# A nanobody against a CatB-related O-acetyltransferase

## The starting design

The starting design was a 116-residue nanobody (VHH), modelled against a CatB-related O-acetyltransferase from Pseudomonadota. All structures here were predicted, and every verdict on binding was calculated from them, not measured.

Target sequence: MSLFKKKTDNRLKGVTKIGAGNPNISLGSYSYMGKLSLYCWKDGYSLSIGRYCSLATELTVILGGEHDIDWVSTYPFISNWNMKHIEHKNTPKCRGNIVIEDDVWIGHGVTLLSGTTIGTGSVIGANTVIRGNIPPYSIVCGNPAKIIRKRFDEQLCKKLLESKWWMMDKDELSPFVEFMDQPLLFLERLSQK

Starting nanobody: QVQLQESGGGLVQAGGSLRLSCAASGNVSSIFFMGWYRQAPGKEREFVAGIVRDYTNYADSVKGRFTISRDNAKNTVYLQMNSLKPEDTAVYYCAARHMGSTERYWGQGTQVTVSS

Predicted structure:
Amino acid sequence: MSLFKKKTDNRLKGVTKIGAGNPNISLGSYSYMGKLSLYCWKDGYSLSIGRYCSLATELTVILGGEHDIDWVSTYPFISNWNMKHIEHKNTPKCRGNIVIEDDVWIGHGVTLLSGTTIGTGSVIGANTVIRGNIPPYSIVCGNPAKIIRKRFDEQLCKKLLESKWWMMDKDELSPFVEFMDQPLLFLERLSQK
Amino acid sequence: QVQLQESGGGLVQAGGSLRLSCAASGNVSSIFFMGWYRQAPGKEREFVAGIVRDYTNYADSVKGRFTISRDNAKNTVYLQMNSLKPEDTAVYYCAARHMGSTERYWGQGTQVTVSS
Repeated sequence: MSLFKKKTDNRLKGVTKIGAGNPNISLGSYSYMGKLSLYCWKDGYSLSIGRYCSLATELTVILGGEHDIDWVSTYPFISNWNMKHIEHKNTPKCRGNIVIEDDVWIGHGVTLLSGTTIGTGSVIGANTVIRGNIPPYSIVCGNPAKIIRKRFDEQLCKKLLESKWWMMDKDELSPFVEFMDQPLLFLERLSQK
Repeated sequence: QVQLQESGGGLVQAGGSLRLSCAASGNVSSIFFMGWYRQAPGKEREFVAGIVRDYTNYADSVKGRFTISRDNAKNTVYLQMNSLKPEDTAVYYCAARHMGSTERYWGQGTQVTVSS
């Protein structure tokens, strides 16, 4: 039976892969997404998305294509002119995988650049262009992206992170959903007994 | 490692009652979730009832008829099944999960058969 089980995730139907690479894409439980264009030119890279994420549509993920800006030119002469006799690292690069952790809300039209990590509970505003490490519970907007503020004070963010509530499945989490609008009460009820 | 042992299944007439028990043993101190699932012939396993931190949850098909409860001293959960219907016929499985783990432990199952 396992040999005939195909790895199909209908939630990924809106992903369009562009480029010669074959990136690995994973989407954690309960997460959803709209349309996403995924650019990747080399193998060995991935986009991973955690649990309970709300991804809007018209998203762009760029895993690579970074030209050298410290050379005489940004044109990749060696690769484009097939100069095989020159052993050189003059090909567009990828700064690493893209990781979206848990309980992340990504707005319409966001662009994710290679090497980006978006921490648990963060909110990415519409049309933001993201690169780098976004701490948990951050609200981020713009291009260049800037952290506008945290969702909660530092102590509450820490308690929510420690709770790991997103690791619960629906059967376990359902009794606590009625407290979701009251973070401190939610945490209190989750830790009882 | 957690071991789960179900008991209390059997044959019962429609409208009747049964009480299932599931005793947990082994590494029980961090068990976070305990619950009951069932699988009828030719169907997928489905959730019946669960308990987390004294909070209970039920599938819509059993609300008002089934009650889950726990005896912490014995590390045992019970499923009181009342007003049983032929549609409740299935193998009932106990499940448990540790806090912070994605893996569940399963019992061997106990048959419940409800005749018309």

Residues are numbered sequentially along each chain, not by an antibody scheme. Every replacement was made in the nanobody.

The nanobody sat on helices and loops near the target's C-terminus. In CDR3, R97 formed a salt bridge with target E172, R104 paired with target D169 and D171, and T102 lay against target M167. In CDR1, F32 and F33 rested on target M168 and E172, respectively. From the framework, Y37 hydrogen-bonded to target D171 and F47 leaned against it.

In CDR2, V52 touched target E172 and F176, and N57 hydrogen-bonded to the backbone of target D171. R53 hydrogen-bonded to the backbone of target L190 and lay against Q192. Y55 covered target P175, F176, F179 and R189, with hydrogen bonds to R189 and Q192.

Each mutant was built on the best design so far, called the current lead, and compared with it.

## R97L+R104Q

R97L+R104Q was predicted to bind worse than the starting design. These CDR3 arginines had paired with the target's acidic D169, D171 and E172, and neither leucine nor glutamine can form a salt bridge. The mutant could not be placed reliably, so lost charge pairing was a likely explanation rather than an observed one.

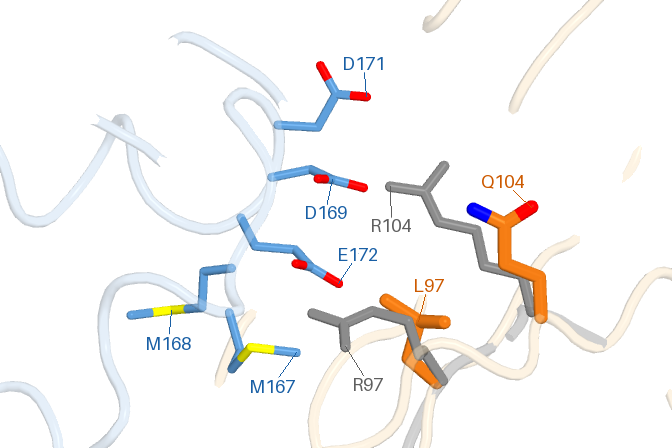
R97L+R104Q is overlaid on the earlier pose near target D169, D171 and E172, with old side chains gray, new ones orange and target residues blue. Throughout, dashed lines are the polar contacts of just the one model drawn; the description keeps to bonds found in a majority of the models.

## R53Y+R104T

The replacements R53Y+R104T were expected to hurt. Tyrosine put a rigid ring where CDR2's flexible arginine had reached the backbone of target L190, while threonine removed the charge facing target D169 and D171. With no trustworthy model of the complex, either could have been responsible.

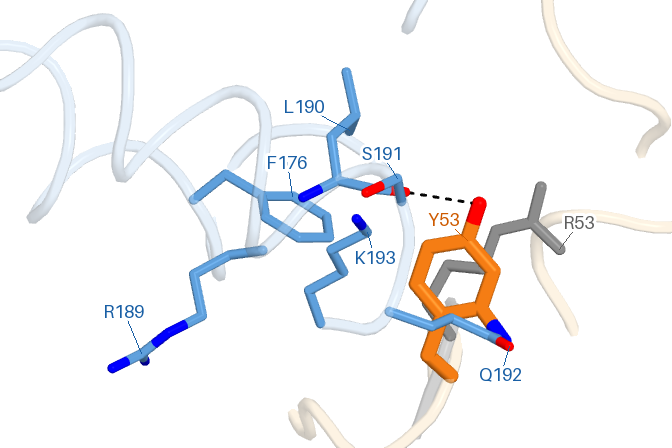
R53Y is shown beside target R189, L190 and Q192.

## R53W+Y55I

R53W+Y55I was also predicted to bind worse, and its position on the target was uncertain. Tryptophan may have been too bulky beside target L190 and Q192. Isoleucine, short and branched near the backbone, may have failed to reach across target P175, F176 and F179 as tyrosine had.

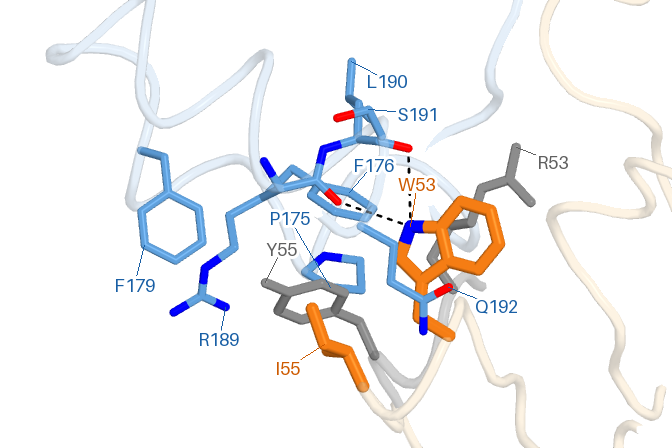
R53W+Y55I is shown with target P175, F176, F179, L190 and Q192.

## F32Y+R104L

For F32Y+R104L, the prediction was worse binding, with no dependable pose. Tyrosine added a polar hydroxyl to the CDR1 ring resting on target M168. Leucine offered only hydrocarbon to target D169 and D171, a poor chemical match for carboxylates.

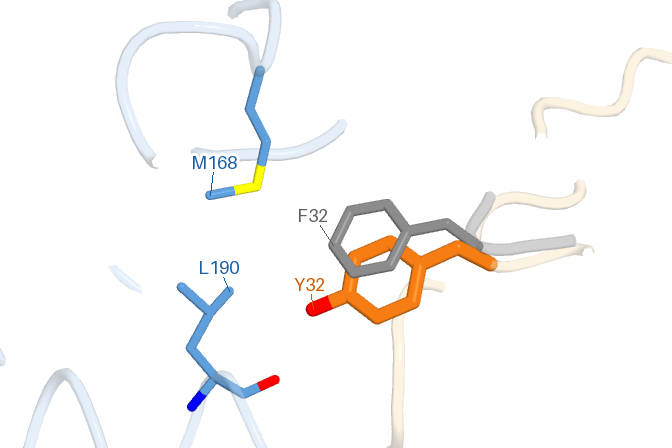
F32Y is overlaid on the earlier pose beside target M168 and L190.

## N57R+R104I

N57R+R104I was expected to hurt, and the complex remained unresolved. The small amide of N57 had hydrogen-bonded to the backbone of target D171, a geometry that a long arginine might not reproduce. The new positive charge in CDR2 apparently did not make up for the one removed from CDR3.

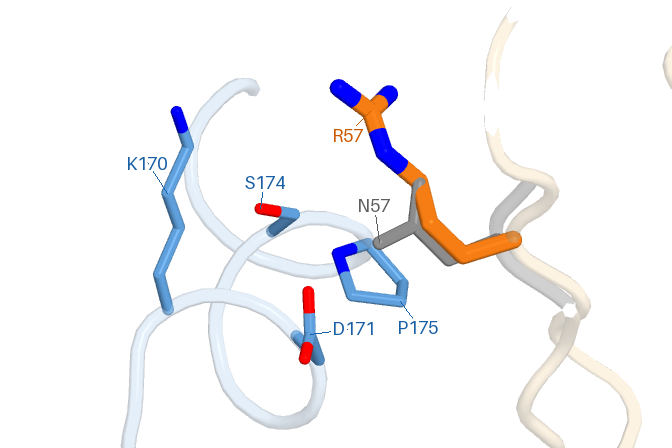
N57R is shown near target K170, D171 and P175.

## Y55M+T102L

Y55M+T102L was predicted to bind better and became the current lead. M55 kept the contacts with target P175, F176 and F179 but gave up tyrosine's hydrogen bonds to R189 and Q192. L102 lay against target M167, as threonine had. Elsewhere, the nanobody's R104 lost its salt bridge to target D171.

The gain despite these losses suggested that nonpolar fit mattered here. Flexible methionine can mould itself to a surface of rings, and leucine suits a methionine neighbour, though neither replacement was tested alone.

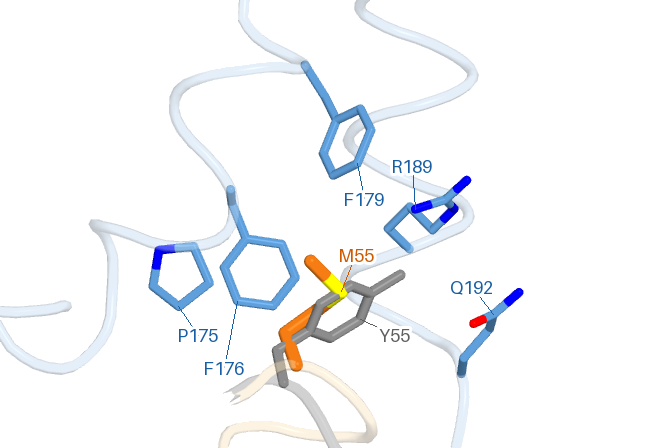
Y55M is shown against target P175, F176 and F179, with R189 and Q192 nearby.

## V52L+N57L

V52L+N57L was predicted to bind far worse than the current lead, and no reliable arrangement emerged. V52 had fitted against target E172 and F176, where a longer leucine could have crowded the helix. N57 had touched target P175 and hydrogen-bonded to the D171 backbone, a bond that leucine's side chain cannot make.

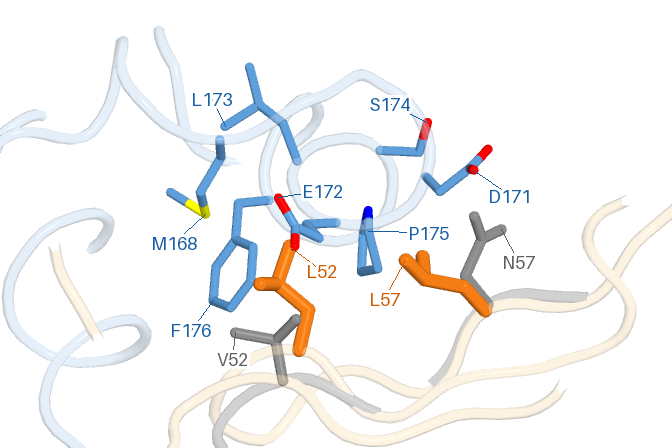
V52L+N57L is overlaid on the earlier pose along target D171, E172, P175 and F176.

## F32Y+R97L

The pairing F32Y+R97L was expected to hurt badly. In the current lead, R97 formed salt bridges with target D169 and E172, so leucine probably left those acids short of a partner. The hydroxyl added beside target M168 may also have cost something, but the model was too uncertain to tell.

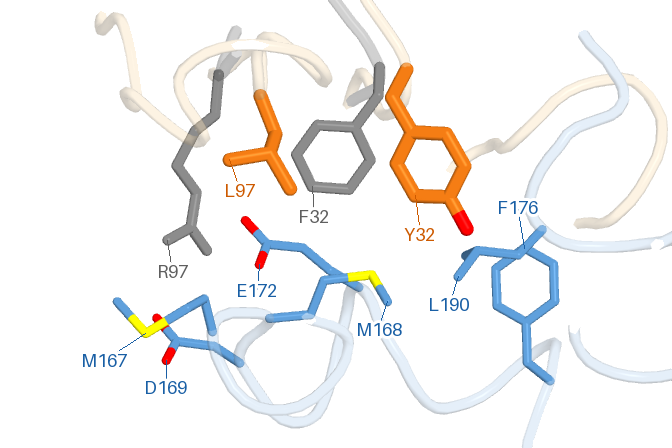
F32Y+R97L is shown around target M168, D169 and E172.

## G100Q+R104L

Worse binding was predicted for G100Q+R104L, which lacked a convincing pose. G100 in CDR3 had only grazed target M167, whereas R104 now paired with target D169 and E172. Losing that charge was the more obvious suspect, although glutamine could also have changed the loop's shape.

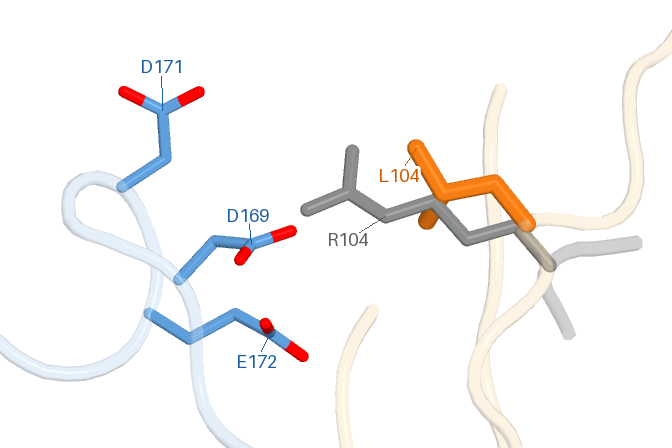
R104L is shown facing target D169, D171 and E172.

## F32V+G100A

F32V+G100A was predicted to bind much worse, again without a clear placement. Valine may have been too short to reach target M168. The glycine's marginal contact with target M167 explained little, but glycine allows backbone angles that even alanine disfavors, and CDR3 may have relied on them.

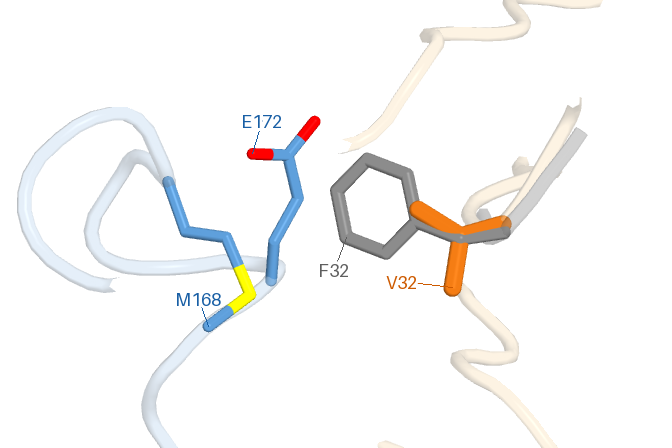
F32V is shown near target M168 and E172.

## F32L+R53S

F32L+R53S was predicted to bind far better, and both replacements joined the current lead. L32 still rested on target M168. S53 hydrogen-bonded to the backbone of target L190 and Q192, as arginine had in the previous lead, and still touched L190, though it no longer lay against Q192. The nanobody's L102 also gained contact with target R51.

Smaller side chains thus kept most of the same interactions, perhaps letting the surfaces settle together more comfortably. Serine also has less flexibility to lose on binding than arginine.

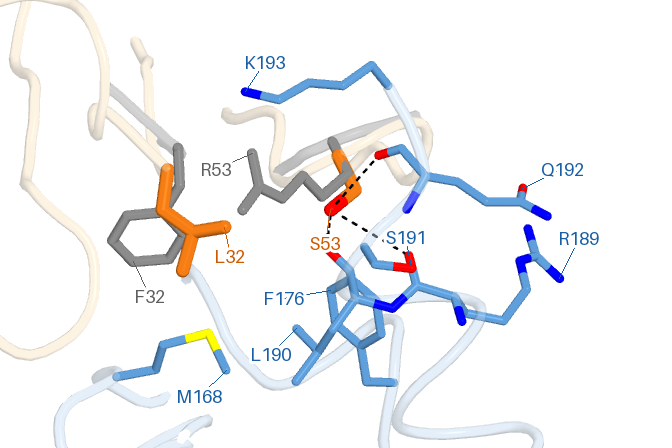
F32L+R53S is shown with target M168, L190 and Q192.

## N57L+L102R

N57L+L102R was expected to hurt severely, and the mutant had no credible pose. Leucine again removed the amide facing the backbone of target D171. Arginine replaced a nonpolar contact with target M167 and R51, and may have been repelled by R51's like charge.

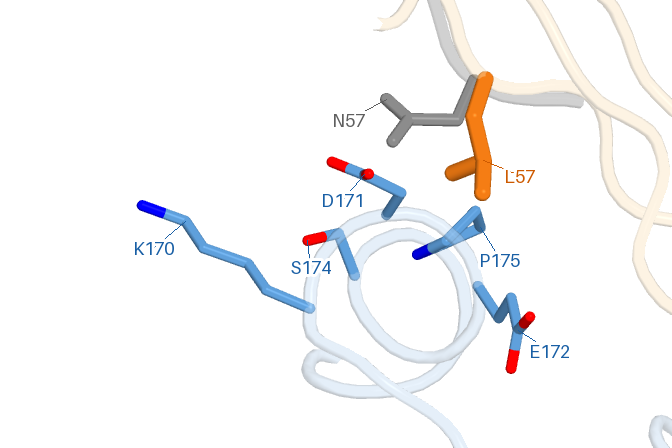
N57L is overlaid on the earlier pose beside target D171 and P175.

## S53A+G100L

The S53A+G100L mutant was predicted to bind worse. A53 still touched target L190, but the hydrogen bonds to the L190 and Q192 backbone disappeared along with the hydroxyl. L100 made a firmer contact with target K164, while the nanobody's R97 lost its salt bridge to target D169. The added packing apparently did not repay the polar losses.

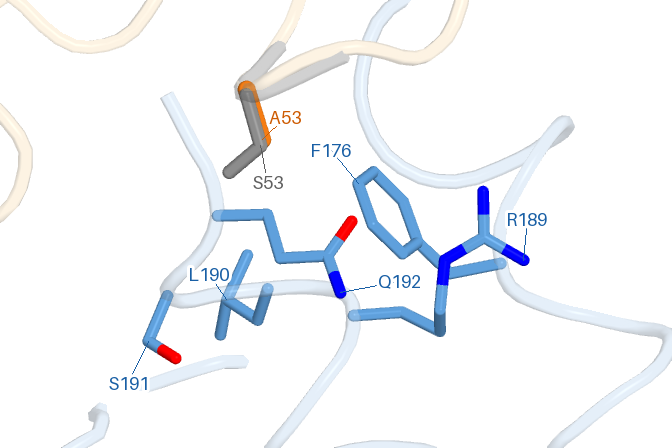
S53A is shown beside target R189, L190 and Q192.

## L32Y+L102Q

L32Y+L102Q was predicted to bind far worse. Y32 kept the contact with target M168 and even added packing and a hydrogen bond to E172. Q102 stayed against target M167 but lost R51. The contacts alone hardly explained so large a drop, though both positions may prefer nonpolar groups. A new hydrogen bond need not help, since its partners must first give up water.

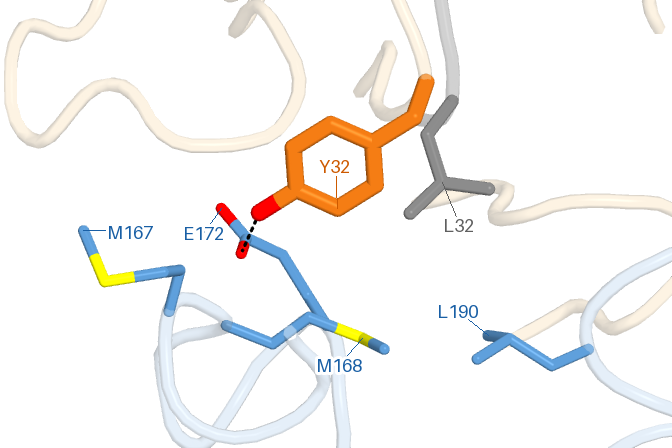
L32Y is shown with target M167, M168, E172 and L190.

## G100P+R104Y

G100P+R104Y was expected to hurt a great deal. Y104 only brushed target D169 and E172, where arginine had formed salt bridges. P100 settled against target M167, and the rest of CDR3 shifted its contacts. R97 gained a hydrogen bond to the M167 backbone but stopped packing against E172, and L102 left target R51. Lost charge and a stiffer loop were both plausible causes.

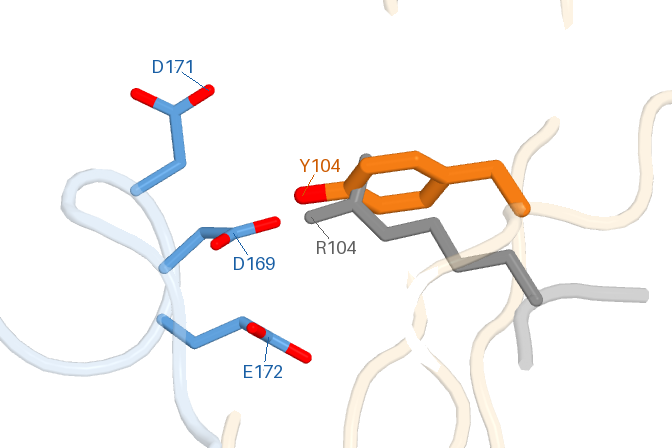
R104Y is shown facing target D169, D171 and E172.

## N57W+R97H

Far worse binding was predicted for N57W+R97H, and the complex could not be modelled with confidence. Tryptophan was probably too large for asparagine's place by target D171 and P175. Histidine, shorter than arginine and mostly uncharged at neutral pH, was unlikely to sustain the salt bridges with target D169 and E172.

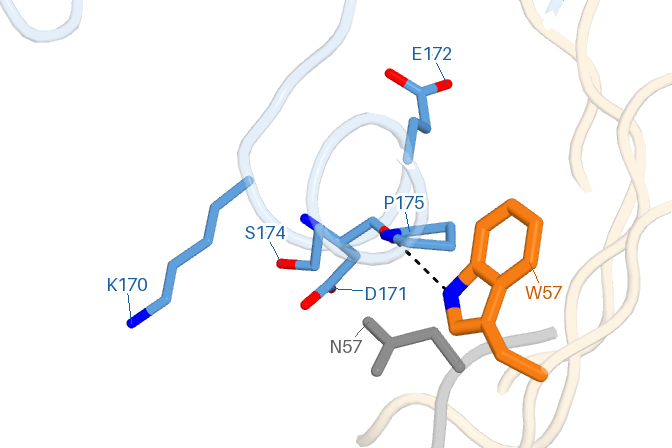
N57W is shown near target D171, E172 and P175.

## L32F+S53T

L32F+S53T was predicted to bind much worse. The restored phenylalanine touched target M168, as leucine had. T53 hydrogen-bonded to the backbone of target R189 instead of L190 and Q192, and its packing moved from L190 to Q192. The nanobody's R104 regained its salt bridge with target D171, without rescuing the mutant. Threonine's extra methyl may have redirected the hydroxyl, but the larger ring could share the blame.

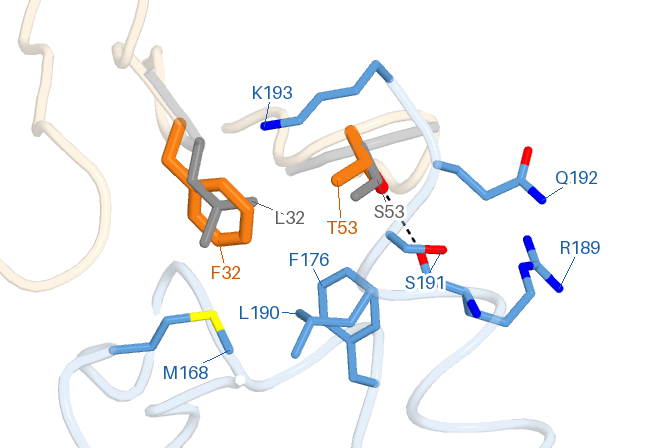
L32F+S53T is shown with target M168, R189, L190 and Q192.

## S101E+R104K

S101E+R104K was predicted to bind far better and became the current lead. K104 preserved the salt bridges with target D169 and E172, while E101, like serine, scarcely reached target M167. Elsewhere, L32 gained packing against target L190, Y37 against D171, and R97 against M168, although R97 lost its salt bridge with D169.

Lysine retained the charge in a slimmer head group, possibly allowing a closer fit. Glutamate's direct contacts did not explain the gain, and its contribution remained unknown.

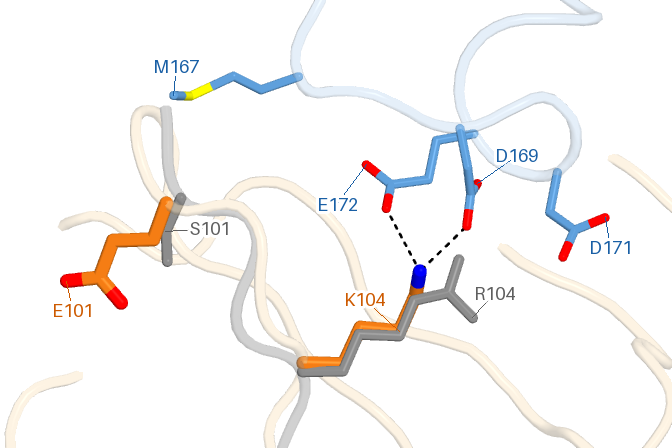
S101E+R104K is shown near target M167, D169, D171 and E172.

## The final design

The best design overall carried F32L+R53S+Y55M+S101E+T102L+R104K. It was predicted to bind far better than the start, with a confidently modelled interface. In that model, the unchanged D54 of CDR2 also formed a salt bridge with target R189.

Final nanobody: QVQLQESGGGLVQAGGSLRLSCAASGNVSSILFMGWYRQAPGKEREFVAGIVSDMTNYADSVKGRFTISRDNAKNTVYLQMNSLKPEDTAVYYCAARHMGELEKYWGQGTQVTVSS

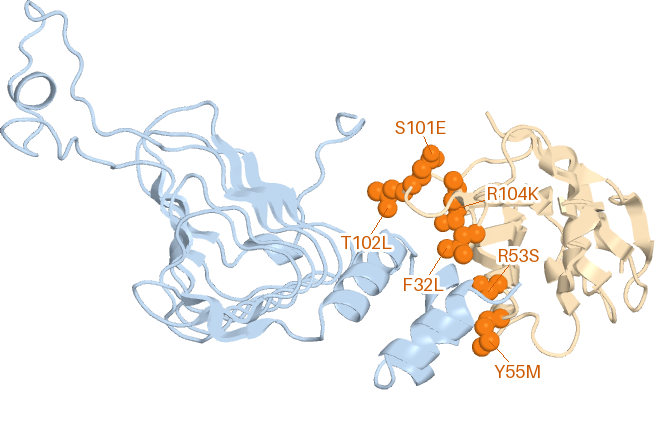
The whole final complex is shown with the target pale blue, the nanobody pale orange and the side chains that differ from the start as orange spheres.

## What this target wants from a binder

The predictions favored positive charge facing the target's acidic D169 and E172, supplied by arginine at nanobody position 97 and lysine or arginine at 104. They favored flexible, nonpolar side chains on the neighbouring surfaces: leucine at 32 against target M168 and L190, methionine at 55 over P175, F176 and F179, and leucine at 102 near R51. Small polar residues suited the target's backbone, with serine at 53 for L190 and Q192 and asparagine at 57 for D171. The nanobody's F33, Y37, F47 and D54 also contributed contacts but were never varied.

The predictions disfavored mutants that removed the charge at 97 or 104, or replaced N57, V52 or G100. The same held for tyrosine or valine at 32, for aromatic rings, alanine or threonine at 53, for isoleucine at 55, and for glutamine or arginine at 102. Because every mutant carried a pair of replacements, these preferences are inferences, and they are firmest where the pattern recurred, at positions 57, 97 and 104.